Client: The target is a JAB domain-containing protein from Arcobacteraceae: MNKFKFDIKNLKVYISEELKQNLLTFRQFEFDNERGGVILGKLYPQDNTIEITHFFEGRLLESSEYGLELDIDYLQDNIEHIWEESNGLITYLGDWHTHPQQCAEPSFIDLKTFFLNYYKSKVQQNVLLYLILGRKEHWFKSFNGLKFYKINILGRRK

The starting nanobody, numbered sequentially, is: QVQLVESGGGLVQAGGSLRLSCAASGYSISSLTMGWFRQAPGKEREGVAAMAPRTGGTLYADSVKGRFTISRDKGKNTVYLQMDSLKPEDTATYYCAASLGLGDPWEADHWGQGTQVTVSS

A model of the two together, with the target as the first chain:
């Protein structure tokens, strides 16, 4: 049972402009290998809000233009260190990866992977965030185990 | 599911020490965020200490920092709370607790039955 229940239809997501710009440095151009990692941040269930604080690059198994699996064990130590340093406030929010196209759209394999990741993940909240970074347009959704929803991104929260 | 059994509570004079134990079964403690909580009569339950599953990184409530130490023995699947320099205000029922993931360290999914610690003046 999830300790924190978000209203996914009205979920607000904060991300600073600086972090958005840092994220764009991961973009995959033609012939680049796919990159991926985790999304970390803070939960504000009383405000139905999630604040993204990190996009953290991970290690990809069998990396290629066509497929990749994120090595969660490799990342776990880093996630726990960030959690410890933040006095328990920063936690795992979901996954990101890149596509070489201008407009990112999930493949069927991507959607299946997100579905399985949601049910495998051990989190306190009922939602996870999934990002596919394109060269110009990105695919960014929240997921509650049944449906993907558009994220209402807010800036300048703090 | 996960079962947690606390032991080691008792009566101790102020300035003394106790070590609490929490034997876990059903899951490896290396897969759980383990914690200790306490509740004094008439007060809300409060978190005391927490430990991250893989690294064993620790968090403490301000009221116990420097006096209490959480530790574990993965071979025995057991978590400990060493309580030193005890004060009368540490008197409470102490609970071992566990969560399946990281997050708010002062929330938990699973709870032990509790063990009483009484610190006399």
């Amino acid at each position: 049972m999830n300790k924190f229940k978000f209203d996914i239809k009205n979920l607000k997501v904060y991300i600073s402009e600086e972090l958005k710009q840092n994220l764009l440095t991961f973009r995959q151009f033609e012939f680049d290998n796919e990159r991926g990692g985790v999304i970390l941040g803070k939960l504000y269930p009383q405000d139905n809000t999630i604040e993204i604080t990190h996009f953290f690059e991970g290690r990809l198994l069998e990396s290629s233009e066509y497929g990749l699996e994120l090595d969660i064990d490799y990342l776990q130590d880093n996630i726990e260190h960030i959690w410890e340093e933040s006095n328990g406030l920063i936690t795992y929010l979901g996954d990101w990866h890149t596509h070489p196209q201008q407009c990112a759209e999930p493949s069927f394999i991507d959607l299946k992977t997100f579905f399985l990741n949601y049910y495998k993940s051990k989190v306190q909240q009922n939602v996870l965030l999934y990002l596919i970074l394109g060269r110009k347009e990105h695919w960014f959704k929240s997921f509650n185990g049944l449906k993907f929803y558009k994220i209402n991104i807010l800036g300048r929260r703090k | 599911q996960v079962q947690l059994v606390e032991s080691g509570g008792g009566l101790v004079q102020a300035g003394g020490s106790l070590r609490l134990s929490c034997a876990a079964s059903g899951y490896s403690i290396s897969s759980l965020t383990m914690g200790w909580f306490r509740q004094a009569p008439g007060k809300e339950r409060e978190g005391v200490a927490a430990m991250a599953p893989r690294t064993g990184g620790t968090l403490y409530a301000d009221s116990v920092k420097g006096r209490f130490t959480i530790s574990r023995d993965k071979g025995k699947n057991t978590v400990y709370l060493q309580m030193d320099s005890l004060k009368p205000e540490d008197t409470a029922t102490y609970y071992c607790a566990a969560s399946l993931g990281l997050g708010d360290p002062w929330e938990a999914d699973h709870w032990g039955q509790g063990t009483q610690v009484t610190v006399s003046s």

Consultant: All structures and outcomes here come from computational predictions of the interface, not from measurements.

Client: What does L102->V do?

Consultant: In the binder's CDR3, L102 packs against the target's I79, E80 and W83, and its backbone hydrogen-bonds to T91. The mutant is predicted to bind better and becomes the template. Valine keeps W83 and the backbone bond, so a compact hydrophobic group may fit more easily.

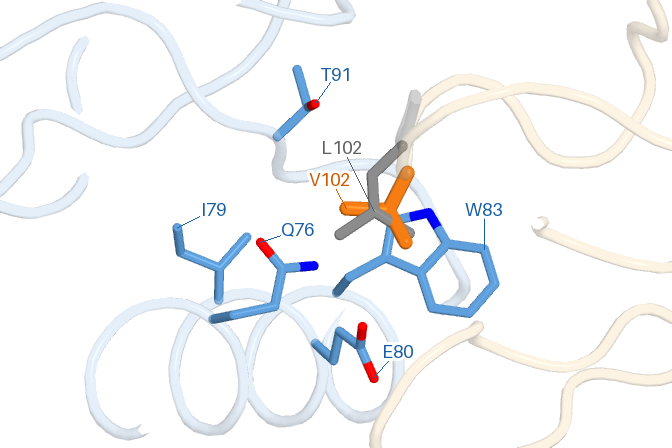
L102->V near target I79, E80, W83 and T91, with the old side chain gray, the new orange and the target blue. Each close-up shows one of several predicted models, with close polar atoms joined by dashes; the discussion ignores those that don't recur across predictions.

Client: And G101->F, next door?

Consultant: G101 only grazes the target's K122. The modelled interaction gets weaker. Phenylalanine reaches target K122, V123 and Q124, but binder P105 loses target W83, suggesting the ring displaces the loop.

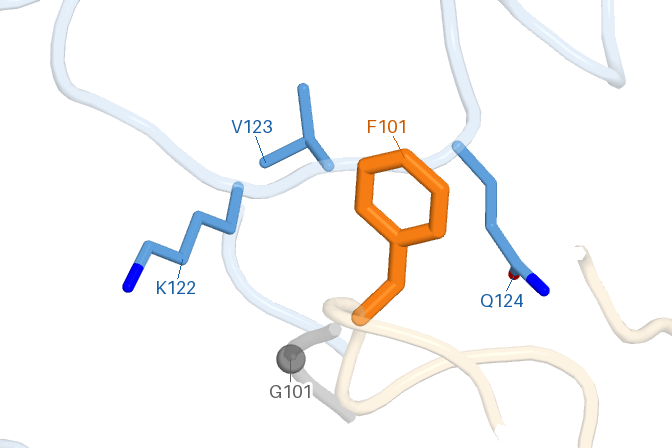
G101->F beside target K122, V123 and Q124.

Client: What about G57->R with G103->S?

Consultant: G57, in CDR2, brushes the target's W83 and E84; G103 makes a backbone hydrogen bond to W83. This mutant is expected to be a much weaker binder. Arginine bonds to target H81 and E84, and serine keeps the backbone bond, but binder T33 loses W83. The contacts hardly explain so large a drop.

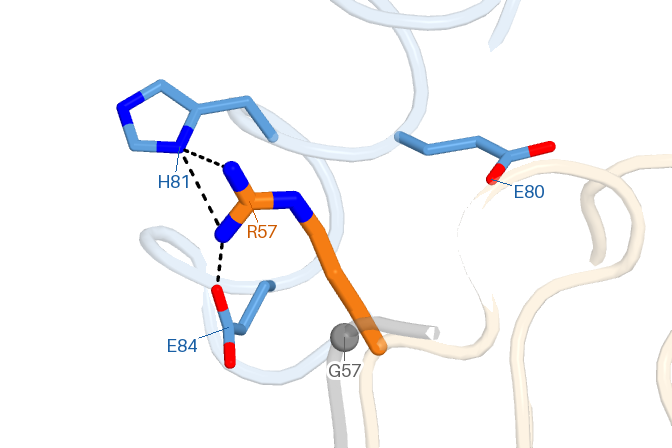
G57->R beside target E80, H81 and E84.

Client: How does D104->P fare?

Consultant: D104, in CDR3, touches the target's F4 and hydrogen-bonds through its backbone to Q124. The mutant is predicted to bind worse. Proline packs against target F4 and L43 but loses the Q124 bond, perhaps because it has no backbone NH and constrains the loop.

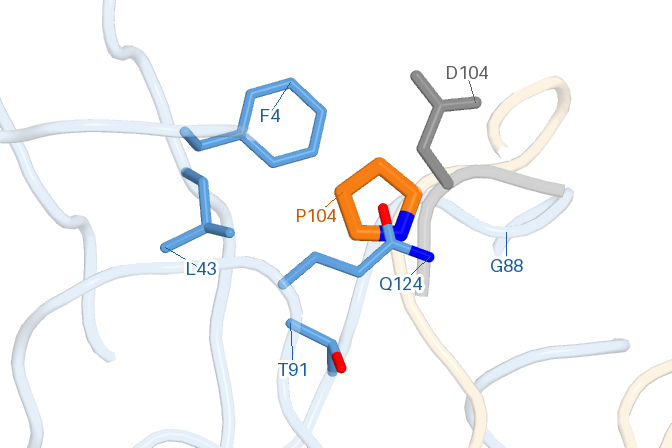
D104->P near target F4, L43 and Q124.

Client: Suppose we combine A52->K and L100->G?

Consultant: A52, in CDR2, sits against the target's E80 and W83, while L100, in CDR3, leans on K122. The modelled interaction gets far weaker, with no reliable placement of the binder. Lysine may crowd a tight spot, or glycine may loosen CDR3.

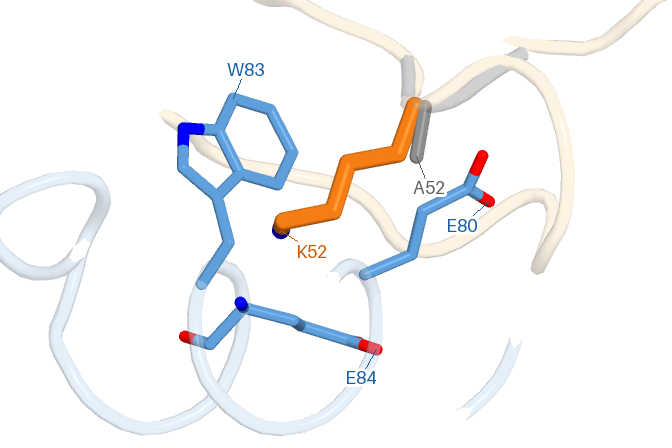
A52->K, laid onto the template's pose, near target E80, W83 and E84.

Client: And V102->W with D104->N?

Consultant: V102 contacts the target's W83 and T91; D104 contacts F4 and Q124. The pair is predicted to bind much worse. Tryptophan lies against target Q76, I79 and E80 instead of W83, and asparagine lacks the Q124 bond. The large ring may shift the loop, though neither edit is isolated.

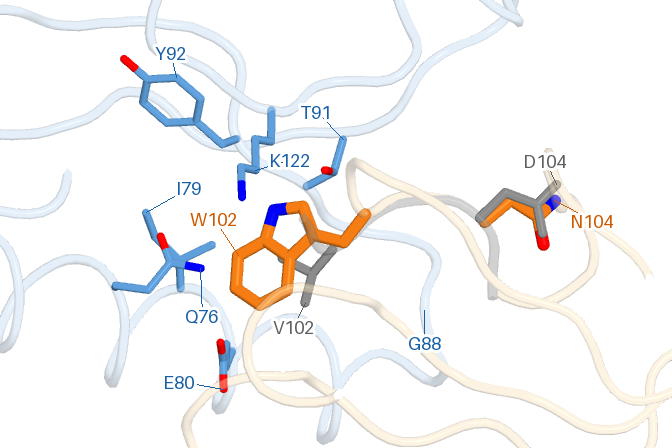
V102->W and D104->N near target Q76, I79, E80 and T91.

Client: What happens with V102->L and G103->I?

Consultant: V102 and G103 make backbone bonds to the target's T91 and W83, respectively. We expect a far weaker binder. Both bonds disappear, and isoleucine lies against target K122 and V123. Leucine allowed both bonds in the starting design, so isoleucine is the likelier cause.

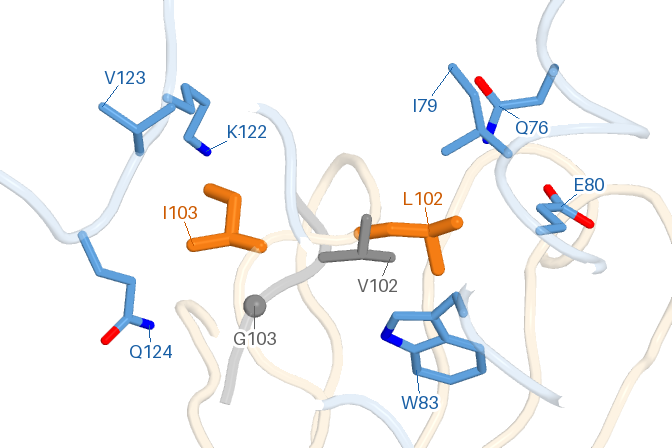
V102->L and G103->I near target I79, W83, K122 and V123.

Client: What about G57->R with G101->L?

Consultant: Both glycines make only glancing contact, G57 with the target's W83 and E84, G101 with K122. The modelled interaction weakens sharply. Arginine again bonds to target H81 and E84, while leucine lies where phenylalanine did, and binder D104 loses target F4. Bulk at 101 may again disturb CDR3.

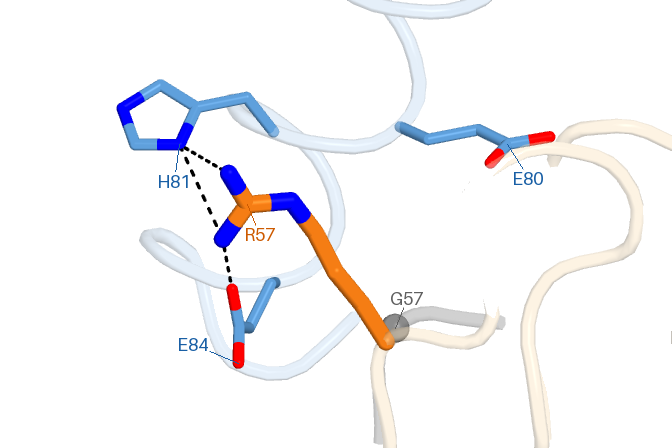
G57->R near target E80, H81 and E84.

Client: And G57->R with D104->N?

Consultant: G57 skims the target's W83 and E84, and D104 meets F4 and Q124. This mutant is expected to be a stronger binder, and both edits join the template. Arginine forms a salt bridge with target E84 and a hydrogen bond with H81, suiting this acidic helix. Asparagine sheds a negative charge and keeps the Q124 bond, while binder S99 gains another. Neither edit earns sole credit, but their earlier partners now look responsible for those losses.

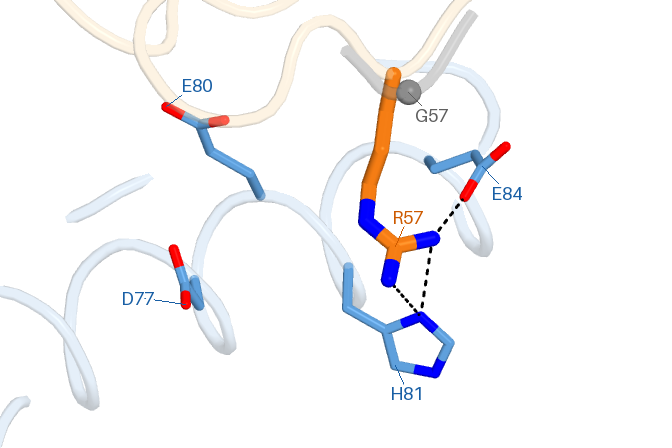
G57->R beside target D77, E80, H81 and E84.

Client: What do T33->S and D109->N do?

Consultant: T33, in CDR1, packs against the target's W83, and D109, in CDR3, now hydrogen-bonds to Q124. The mutant is predicted to bind worse. Serine, a methyl group smaller, scarcely reaches W83, and asparagine bonds to the backbone of target N2 instead of Q124. Either change could be costly.

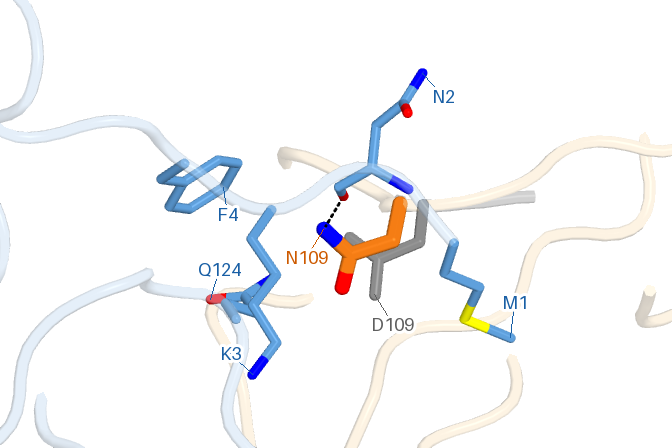
D109->N near target M1, N2 and Q124.

Client: How about R57->G with G103->L?

Consultant: R57 engages the target's E80, H81 and E84, and G103 bonds to W83. The modelled interaction gets much weaker. Arginine's contacts go, leucine touches W83 without the backbone bond, and binder V102 loses its bond to target T91. Every replacement of G103 has accompanied a large drop, suggesting the loop needs glycine, although each came with another edit.

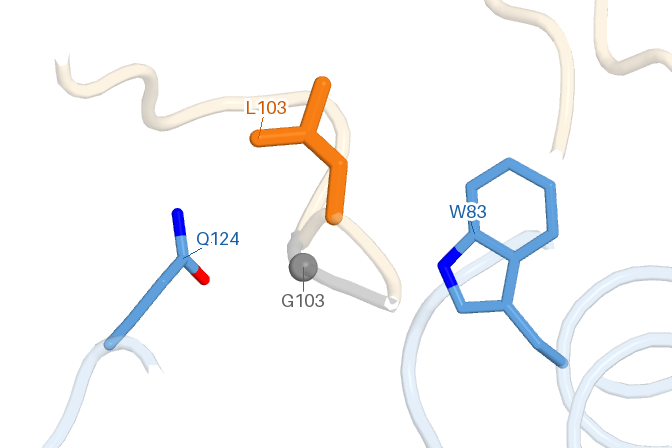
G103->L near target W83 and Q124.

Client: And L59->Y with G101->A?

Consultant: L59, in CDR2, rests on the target's W83, E84 and N87; G101 is just within reach of K122. This is expected to be a much weaker binder, with no dependable pose. Tyrosine may be too large, or even a methyl at 101 may be unwelcome.

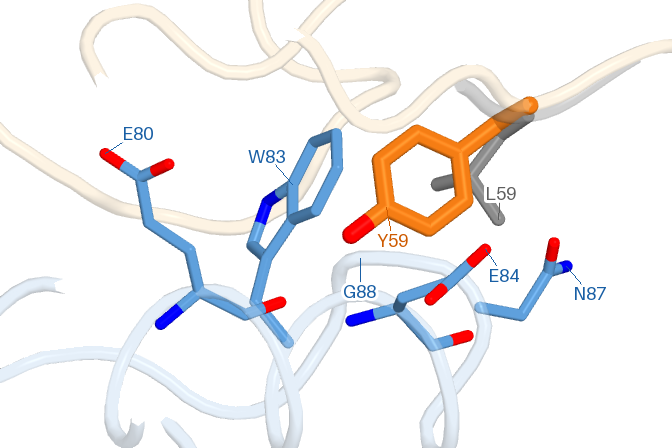
L59->Y, laid onto the template's pose, near target W83, E84 and N87.

Client: What of A52->Y with L100->S?

Consultant: A52 nestles against the target's E80 and W83, and L100 against K122. The mutant is predicted to bind far worse, and its position is uncertain. Again 52 grows while 100 shrinks, so crowding and lost packing cannot be separated.

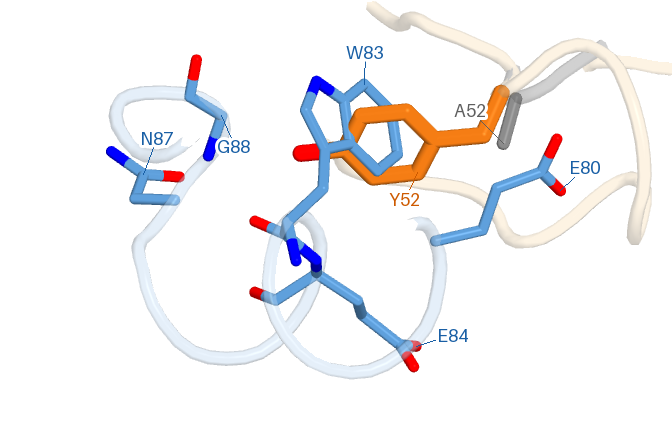
A52->Y, laid onto the template's pose, near target E80 and W83.

Client: And G101->D with V102->G?

Consultant: G101 grazes the target's K122; V102 now touches I79, E80 and W83 and bonds to T91. The modelled interaction becomes far weaker, leaving no trustworthy pose. Losing valine's hydrophobic side chain, or glycine's flexibility at 101, could be why.

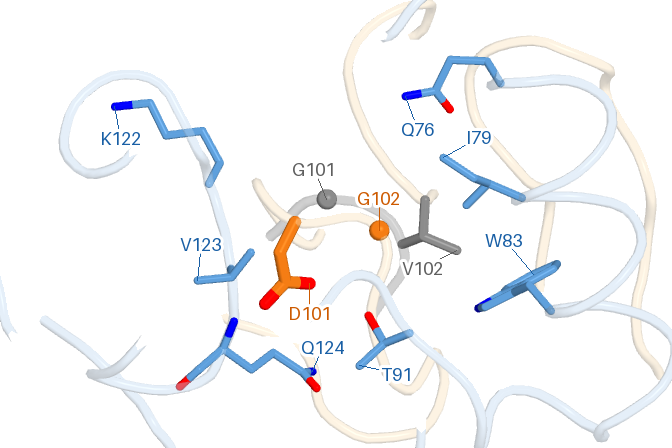
G101->D and V102->G near target I79, W83, T91 and K122.

Client: What does W106->H do alone?

Consultant: W106, in CDR3, hydrogen-bonds to the backbone of the target's N87. We expect a much weaker binder, and no convincing complex emerges. Histidine can also donate a hydrogen bond, so tryptophan's reach, or its bulk supporting the loop, probably matters.

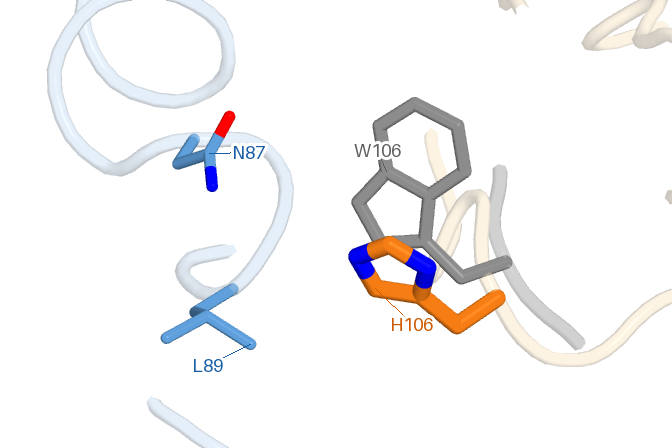
W106->H near target N87 and L89.

Client: And R54->L?

Consultant: R54, in CDR2, forms salt bridges with the target's D73 and D77, touches Q76 and bonds through its backbone to E80. The mutant is predicted to bind worse. Leucine keeps the backbone bond and packs against Q76 and D77, but cannot pair with their acidic surroundings, which likely explains the drop.

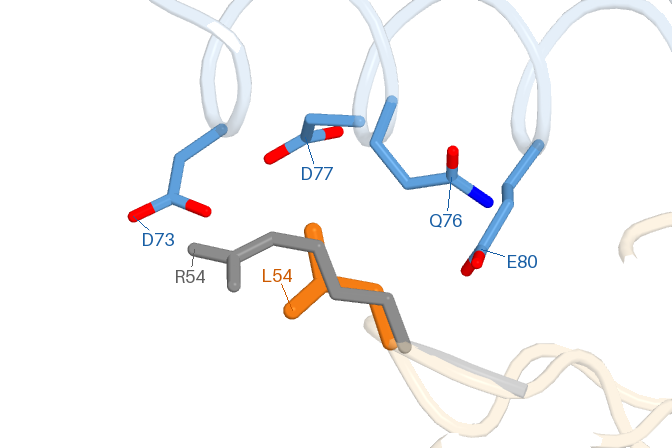
R54->L beside target D73, Q76, D77 and E80.

Client: How do T55->N and T58->R fare?

Consultant: In CDR2, T55 touches the target's D77 and hydrogen-bonds twice to E80, while T58 hardly reaches E84. The modelled interaction is about unchanged, so the template stays. Asparagine trades one E80 bond for a bond to D77, binder R54 loses its D77 salt bridge, and R58 remains peripheral. Gains and losses may cancel.

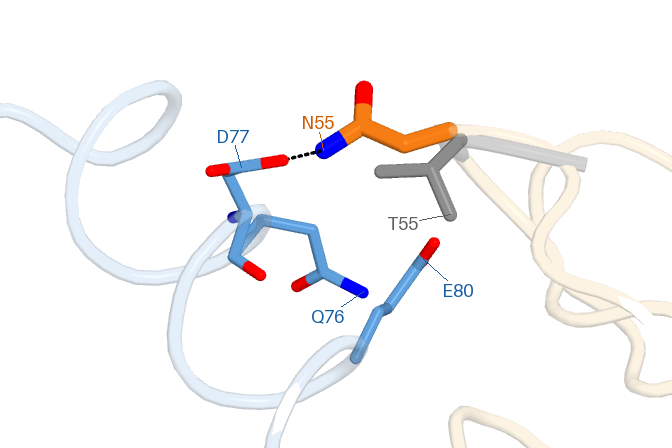
T55->N near target Q76, D77 and E80.

Client: What about M51->Y with A52->N?

Consultant: In CDR2, M51 brushes the target's W83, and A52 packs against E80 and W83. The mutant is expected to be a far weaker binder, without a credible pose. Every enlargement of A52 has ended this way, suggesting little room, though none was made alone.

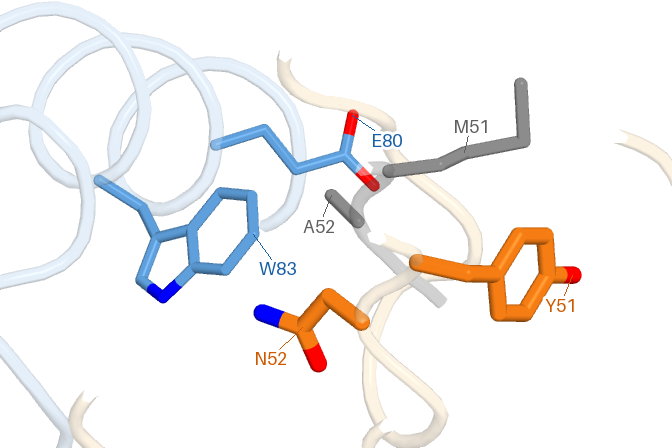
M51->Y and A52->N near target E80 and W83.

Client: Which design is best overall?

Consultant: The template carrying L102->V, G57->R and D104->N, which is predicted to bind much better than the start: QVQLVESGGGLVQAGGSLRLSCAASGYSISSLTMGWFRQAPGKEREGVAAMAPRTGRTLYADSVKGRFTISRDKGKNTVYLQMDSLKPEDTATYYCAASLGVGNPWEADHWGQGTQVTVSS

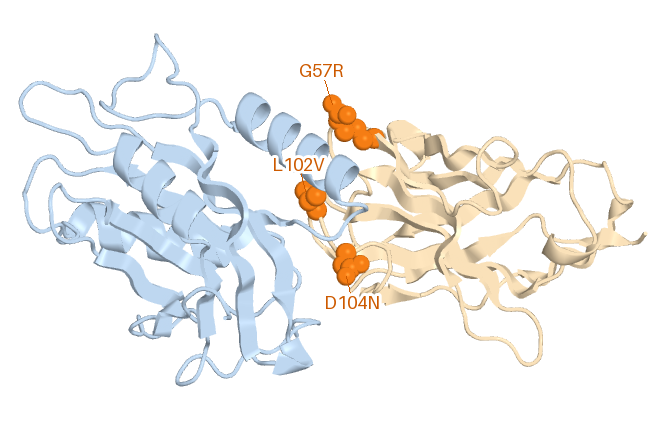
The final complex, with the target pale blue, the binder pale orange and changed side chains as orange spheres.

Client: So what does this target want?

Consultant: The predictions favor close packing around the target's W83, from binder T33, A50, A52, L59, V102 and P105, with a small residue at 52 and a compact hydrophobic one at 102. They favor arginines at binder 54 and 57, facing target D73, D77 and E84, and a hydrogen-bonding side chain at 55.

In CDR3, they favor backbone bonds from binder V102, G103 and N104 to target T91, W83 and Q124, respectively, with W106 bonding to target N87 and glycine kept at 101 and 103. They argue against bulk at 101, proline at 104, histidine at 106 and losing the charge at 54. Paired edits also warn, less conclusively, against enlarging 52, 59 or 103 and shrinking 100.